The starting design was a 66-residue, three-helix minibinder against a DNA-binding MarR family transcriptional regulator from Bacillota.

Target: MDKNELNEEEMRIWHLWKGSFQSIFGRVVKEMSEHTGLSEGDYAVLDRLVLFGNGSLRQQELADSMDWDKSRLSHHLTRMEKRGLVTRKPLDTDRGVQVIITSAGKSALDEAHPIAAKAIRKYFLDQLTDQDMESITKLAERTKTGNSASSETPPP

Starting binder: MTERDRRILLFAKALEELRKAGDPKDPILMDLISALYYAARDTDNPEVRKAAEEEHERYVEALYSQ

Here is the predicted structure of the unmutated complex.
């Protein structure tokens, strides 16, 4: 395997897969939103605070993790604060801002968890074959090795 | 083990490779790790739940080691 680029069939599969993932994730968010009232942004903030921040994250870290600019996140957090889902606390030492999930925010996320889990299993995991899972792994490896072609080895 | 459990284990393994190969700050990777964690949360198989929890823990460690 001396070729580092996707062939015509692989490129077609990649585009279908990428579009399919975005569609699947959209269905998960829609079911979650319909049952809980949380937007995609609400869920993304609350989920990151709990799973990756132990209840809190610096606002800049949160923005970076979501690939949102600072202004977009700040406005979204203001709306979430008005709804009681998070609070923000200025940090004395470096003028940063810490975003903290409230008990109401945690309760809202806890209500969303089983809905999201069921949707993820139904629309995403249950739809994957063993071949699909292998393809995801190979694609990640190819993306990295394609950027470092001189060090590429054939896949096993 | 159930077919769903087997898929969760395969997903966990695939995410381990993606984590090693990619940027831990990638929002897509974060969303996938979260999906794995919640999909495995209430499985009857403790090995499957442990695999998902361990991948989440390794991801958090990689994220904060920067």
């Amino acid at each position: 395997m001396d070729k580092n680029e996707l062939n015509e069939e692989e490129m077609r599969i990649w585009h279908l897969w990428k579009g399919s993932f975005q569609s699947i994730f959209g269905r998960v968010v829609k079911e979650m939103s319909e049952h809980t009232g949380l937007s995609e942004g609400d869920y993304a903030v609350l989920d990151r605070l709990v799973l990756f921040g132990n209840g809190s994250l610096r606002q800049q870290e949160l923005a970076d993790s979501m690939d949102w600019d600072k202004s977009r996140l700040s406005h979204h957090l203001t709306r979430m604060e008005k709804r009681g889902l998070v609070t923000r606390k200025p940090l004395d030492t470096d003028r940063g801002v810490q975003v903290i999930i409230t008990s109401a925010g945690k309760s809202a996320l806890d209500e969303a968890h089983p809905i999201a889990a069921k949707a993820i299993r139904k629309y995403f995991l249950d739809q994957l074959t063993d071949q699909d899972m292998e393809s995801i792994t190979k694609l990640a490896e190819r993306t990295k090795t394609g950027n470092s072609a001189s060090s590429e080895t054939p896949p096993p | 083990m159930t077919e769903r459990d087997r898929r969760i284990l395969l997903f966990a393994k695939a995410l381990e490779e993606l984590r090693k190969a990619g940027d831990p700050k990638d929002p897509i990777l974060m969303d996938l790790i979260s999906a794995l964690y919640y999909a495995a949360r209430d499985t009857d198989n403790p090995e499957v739940r442990k695999a998902a929890e361990e991948e989440h823990e390794r991801y958090v460690e990689a994220l904060y080691s920067q």

All structures and binding outcomes described here came from computation, not experiment.

The binder's second helix formed the middle of the interface, where Asp31 paired with target Arg48, and Ser34 and Tyr38 hydrogen-bonded to target Asp47. The first helix lay against target Phe124, Leu125 and Met133, while the third covered target Leu51 and Phe52.

## Mutant 1: L10V

On this prediction, L10V would strengthen binding, and it was carried forward. Both side chains touched target Met133 from the first helix, while binder Phe11 lost contact with target Leu125 and Met133. The contacts did not clearly explain the gain.

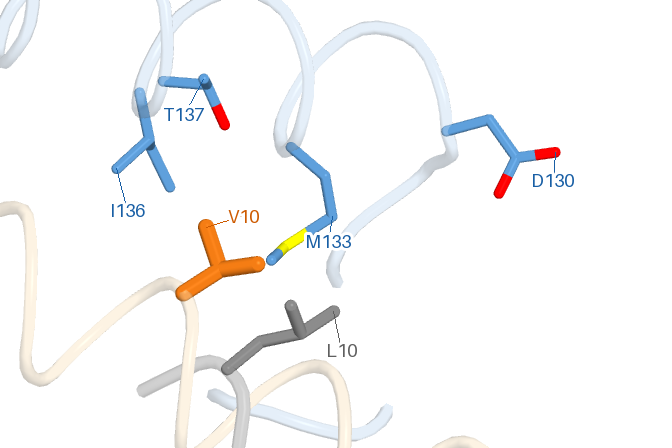
L10V, with the old side chain gray, the new one orange, and target Met133, Ile136 and Thr137 blue. These views use one predicted model apiece and draw its polar contacts as dashes; some don't hold up in repeat predictions, and the text doesn't count them.

## Mutant 2: A39V and L63H

With A39V and L63H, binding was expected to fall below that of the best design so far. Val39, in the second helix, exchanged a backbone hydrogen bond to target Arg121 for contact with target Ile120 and Leu125. In the third, His63 lost leucine's contact with target Phe52. Either loss might have mattered, and neither replacement was kept.

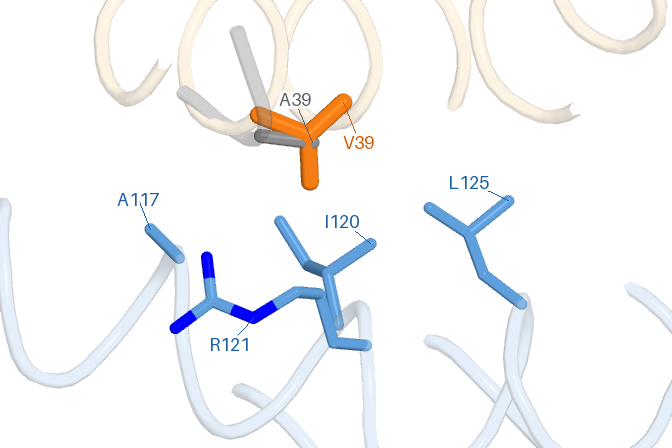
A39V beside target Ile120, Arg121 and Leu125.

## Mutant 3: M30P and D31A

The M30P and D31A mutant was predicted to bind far more loosely and was discarded. Binder Met30 had rested on target Phe52 and Ser65, and Asp31 had paired with target Arg48. No reliable complex emerged; proline may have distorted the second helix, while alanine could not supply the salt bridge.

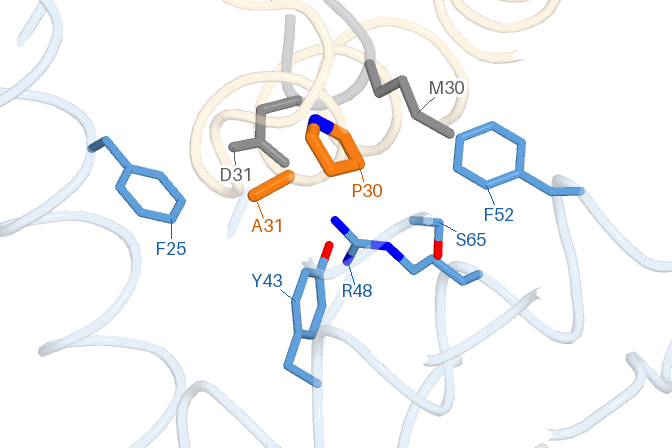
M30P and D31A with target Phe25, Arg48, Phe52 and Ser65.

## Mutant 4: V10A and L18T

By the calculation, V10A with L18T would weaken binding greatly, so both were dropped. Val10 and Leu18 of the first helix had touched target Met133 and Trp14, respectively. The mutant could not be placed with confidence, perhaps because it offered too little hydrophobic surface.

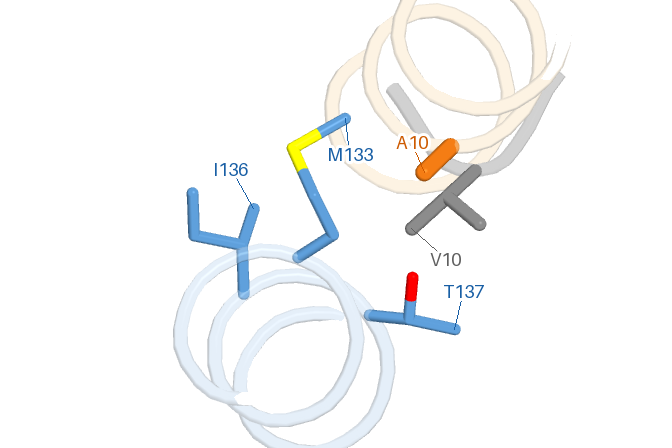
V10A near target Met133, Ile136 and Thr137.

## Mutant 5: D31E and L32A

Once D31E and L32A were introduced, binding was expected to increase, and both were kept. In the second helix, Glu31 preserved the contact with target Phe25 and the salt bridge to target Arg48, and Ala32 still reached target Phe21. Binder Glu17 newly touched target Arg142, but neither replacement could be credited alone.

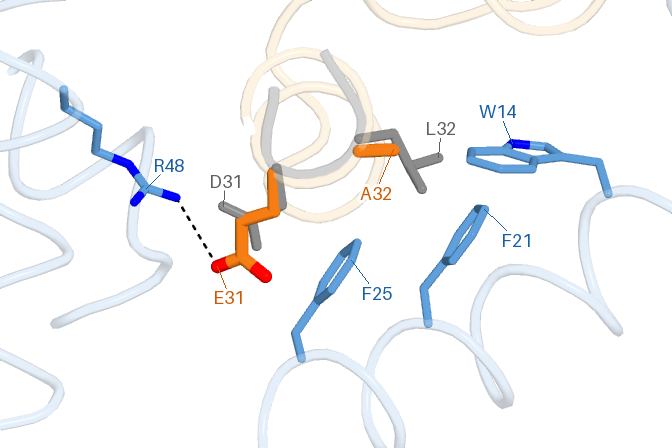
D31E and L32A with target Phe21, Phe25 and Arg48.

## Mutant 6: V10L and Y64F

Carrying V10L and Y64F, the binder was modelled as binding far more loosely than the best design so far. Leu10 retained target Met133 but lost valine's contacts with Ile136 and Thr137. Phe64, in the third helix, met target Leu57 but lacked the hydroxyl that had bonded to the target's Phe52 backbone. Either loss could have contributed, and the pair was rejected.

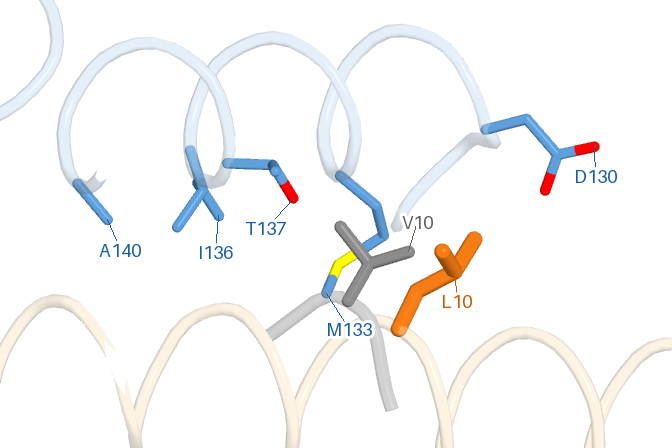
V10L beside target Met133, Ile136, Thr137 and Ala140.

## Mutant 7: F11Y

According to the prediction, F11Y would make binding much weaker, and it was not retained. Phe11 of the first helix had sat among target Phe21, Phe124 and Ile136, whereas tyrosine touched only Phe124. This nonpolar pocket probably accommodated a hydroxyl poorly, since burying one without a partner is costly.

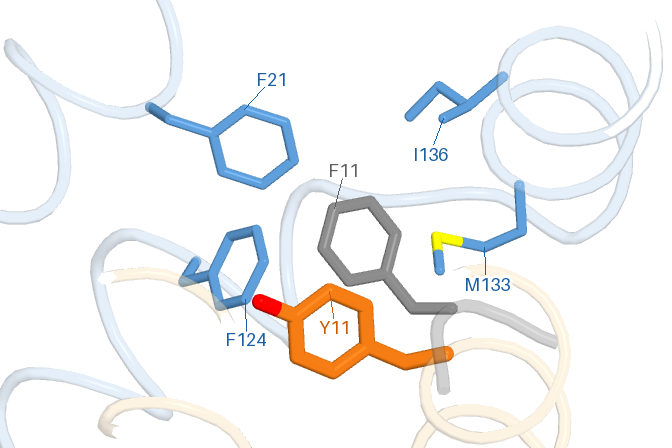
F11Y among target Phe21, Phe124 and Ile136.

## Mutant 8: M30K

With M30K, binding was expected to decrease sharply, so the binder kept Met30. Methionine had lain against target Phe52 and Ser65, but the mutant gave no dependable arrangement. A positive charge plausibly suited this partly hydrophobic site poorly, especially near target Arg48.

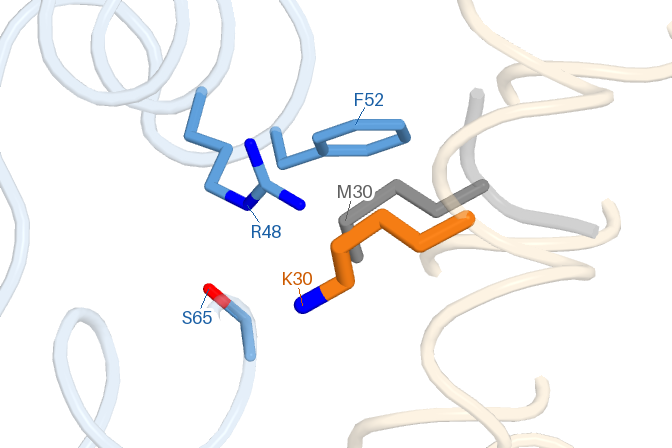
M30K near target Arg48, Phe52 and Ser65.

## Mutant 9: Y38L and A39D

The Y38L and A39D mutant was predicted to hold the target far more loosely and was set aside. Binder Tyr38 had hydrogen-bonded to target Asp47 and His113, and Ala39 had touched target Ile120. The new geometry was uncertain, but leucine could not form those bonds, and aspartate may have brought charge against a nonpolar surface.

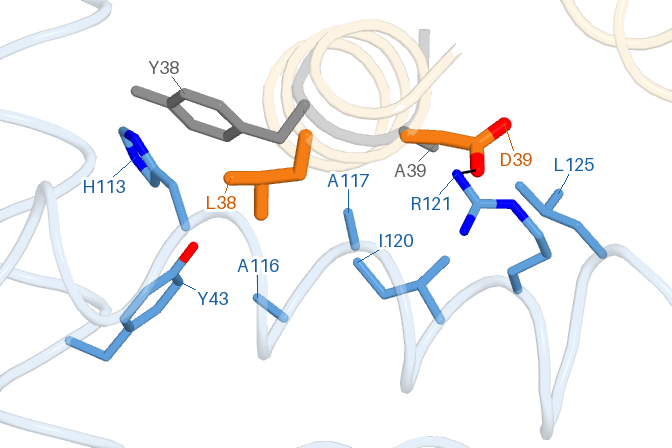
Y38L and A39D with target His113, Ile120 and Arg121.

## Mutant 10: E31L and Y37F

As computed, E31L with Y37F would weaken binding greatly, and neither was adopted. Binder Glu31 had paired with target Arg48, and Tyr37 had leaned on target Leu51. No trustworthy complex was obtained. As in mutant 3, removing the acid was a plausible cause, though a second replacement again confounded it.

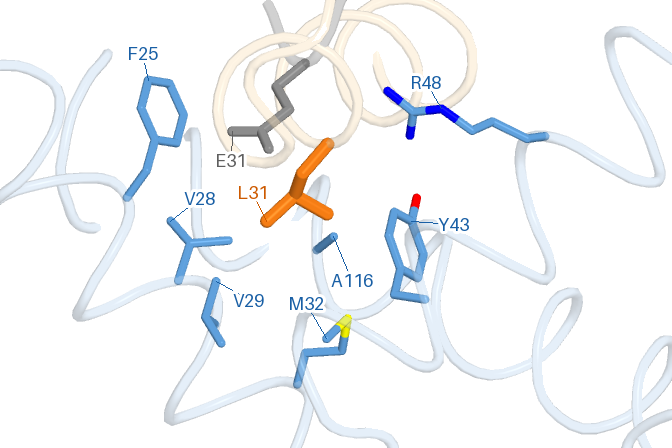
E31L beside target Phe25, Tyr43 and Arg48.

## Mutant 11: P27A and E31D

After P27A and E31D, binding was expected to increase, making this the best design so far. At the start of the second helix, Ala27 traded proline's contact with target Ser65 for one with Met66 and made a backbone hydrogen bond to target Arg48. Asp31 kept the salt bridge to that arginine, so the replacements may have helped to hold it jointly.

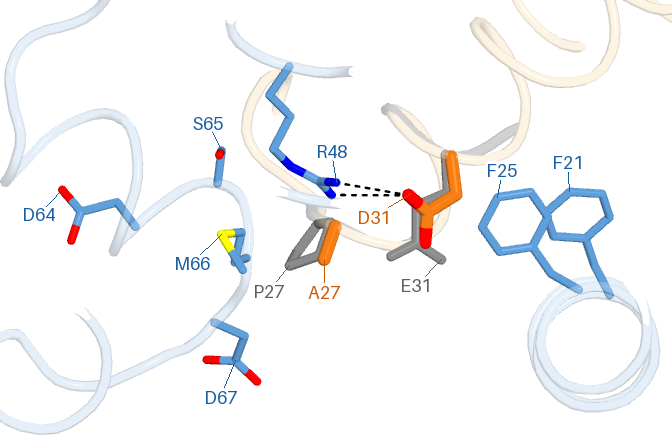
P27A and E31D with target Arg48, Ser65 and Met66.

## Mutant 12: A27I and I28D

For A27I with I28D, the prediction was looser binding, and both were dropped. Binder Ile27 touched target Ser65 and Asp67 but lost the bond to Arg48. Binder Asp28 gained a hydrogen bond to target Gln22 and contact with Trp14, which apparently did not compensate.

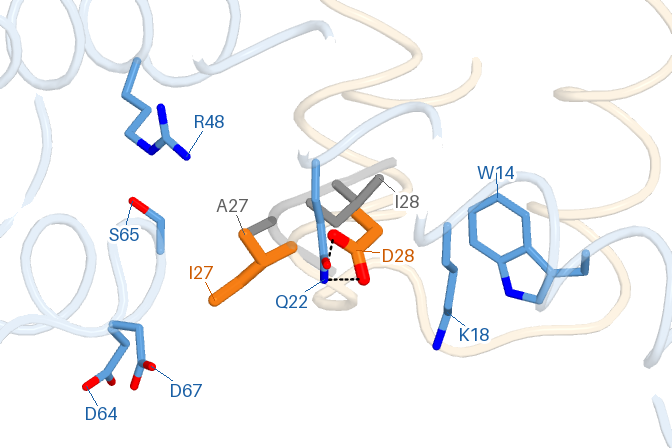
A27I and I28D near target Trp14, Gln22, Arg48 and Asp67.

## Mutant 13: V10L and I33M

On this prediction, V10L with I33M would strengthen binding, and both were carried forward. Leu10 kept target Ile136 and Thr137 while exchanging Met133 for Ala140. Met33, like isoleucine, met target Phe52 from the second helix, and binder Tyr38 regained a hydrogen bond to target Asp47. Given mutants 1 and 6, leucine's value may have depended on its surroundings, or Met33 may have supplied the gain.

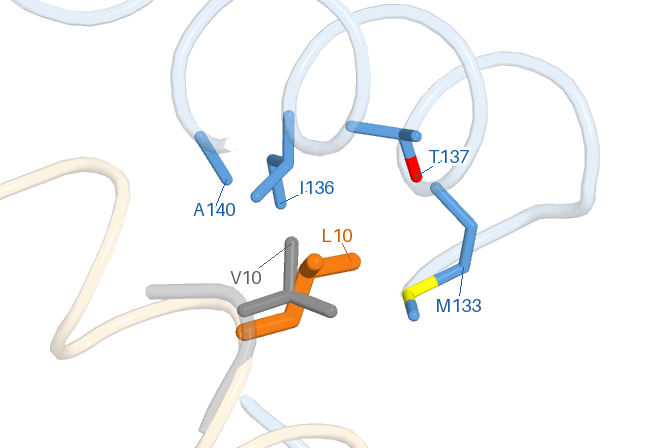
V10L with target Met133, Ile136, Thr137 and Ala140.

## Mutant 14: Y37E and Y38W

With Y37E and Y38W, binding was expected to decrease, so the binder retained both tyrosines. Glu37 still touched target Leu51. Trp38 made broader contact, but hydrogen-bonded to target Tyr43 and Asp47 instead of Asp47 and His113, and binder Ala27 lost its bond to target Arg48. Those changes, or the new charge beside a leucine, may have outweighed the added packing.

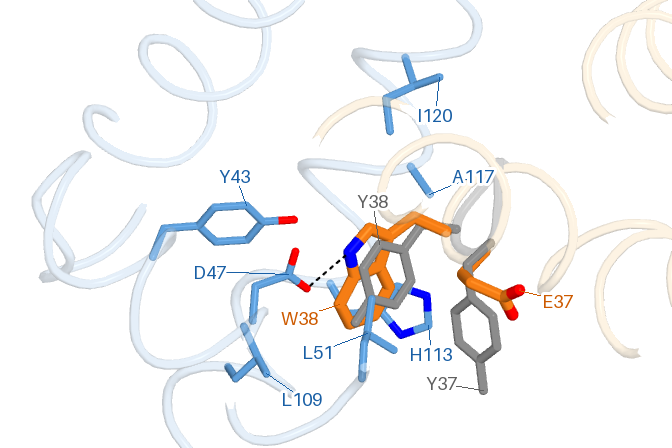
Y37E and Y38W with target Tyr43, Asp47, Leu51 and His113.

## Mutant 15: A21G

The A21G mutant was modelled as binding more loosely and was not kept. Glycine lost alanine's contact with target Leu6, and binder Leu10 and Ala14 parted from target Ala140. Its flexibility may also have unsettled the first helix.

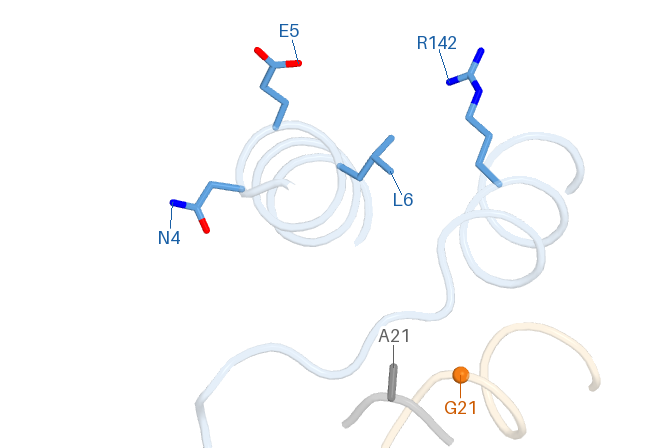
A21G near target Asn4, Leu6 and Arg142.

## Mutant 16: R7V and H56T

By the calculation, R7V with H56T would make binding much weaker, and the pair was rejected. Arg7, in the first helix, and His56, in the third, had hydrogen-bonded to the target backbone at Leu125 and Leu51, respectively. The mutant had no convincing placement, possibly because the shorter side chains could not reach these sites.

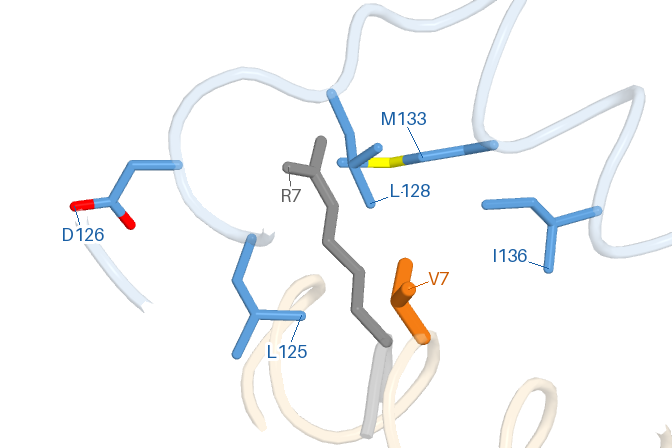
R7V beside target Leu125, Leu128 and Met133.

## The resulting design

Mutant 13 was the best overall. It differed from the start by P27A, L32A and I33M, and was predicted to bind far better, with a confidently modelled interface.

Final binder: MTERDRRILLFAKALEELRKAGDPKDAILMDAMSALYYAARDTDNPEVRKAAEEEHERYVEALYSQ

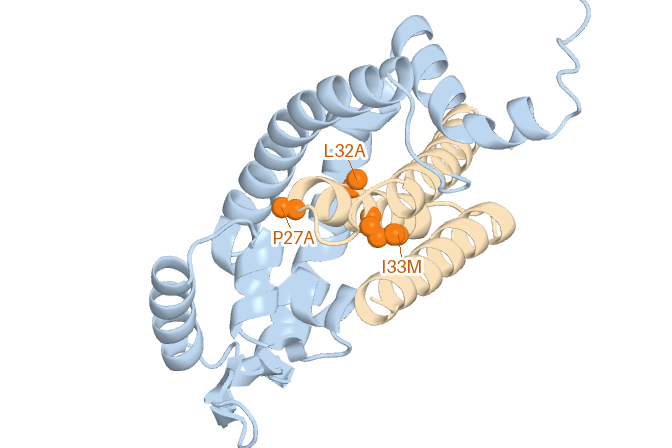
The final complex, with the target pale blue, the binder pale orange and side chains differing from the start as orange spheres.

The predictions favored a second helix with an acid at position 31, either aspartate or glutamate, facing target Arg48, and with Ser34 and Tyr38 bonding to target Asp47. They also favored designs with alanine at 27 and 32 and methionine at 30 and 33, both methionines meeting target Phe52. On the first helix, the preferred design placed Phe11 against target Phe21 and Phe124, an aliphatic residue at 10 against target Ile136, and Ala21 against target Leu6. Binder Arg7, His56 and Tyr64 supplied hydrogen bonds to the target backbone.

Single replacements argued against a hydroxyl at binder position 11, lysine at 30 and glycine at 21. Paired replacements argued, less specifically, against removing the acid at 31, enlarging Ala39, or replacing Tyr38 or the side chains that held the target backbone.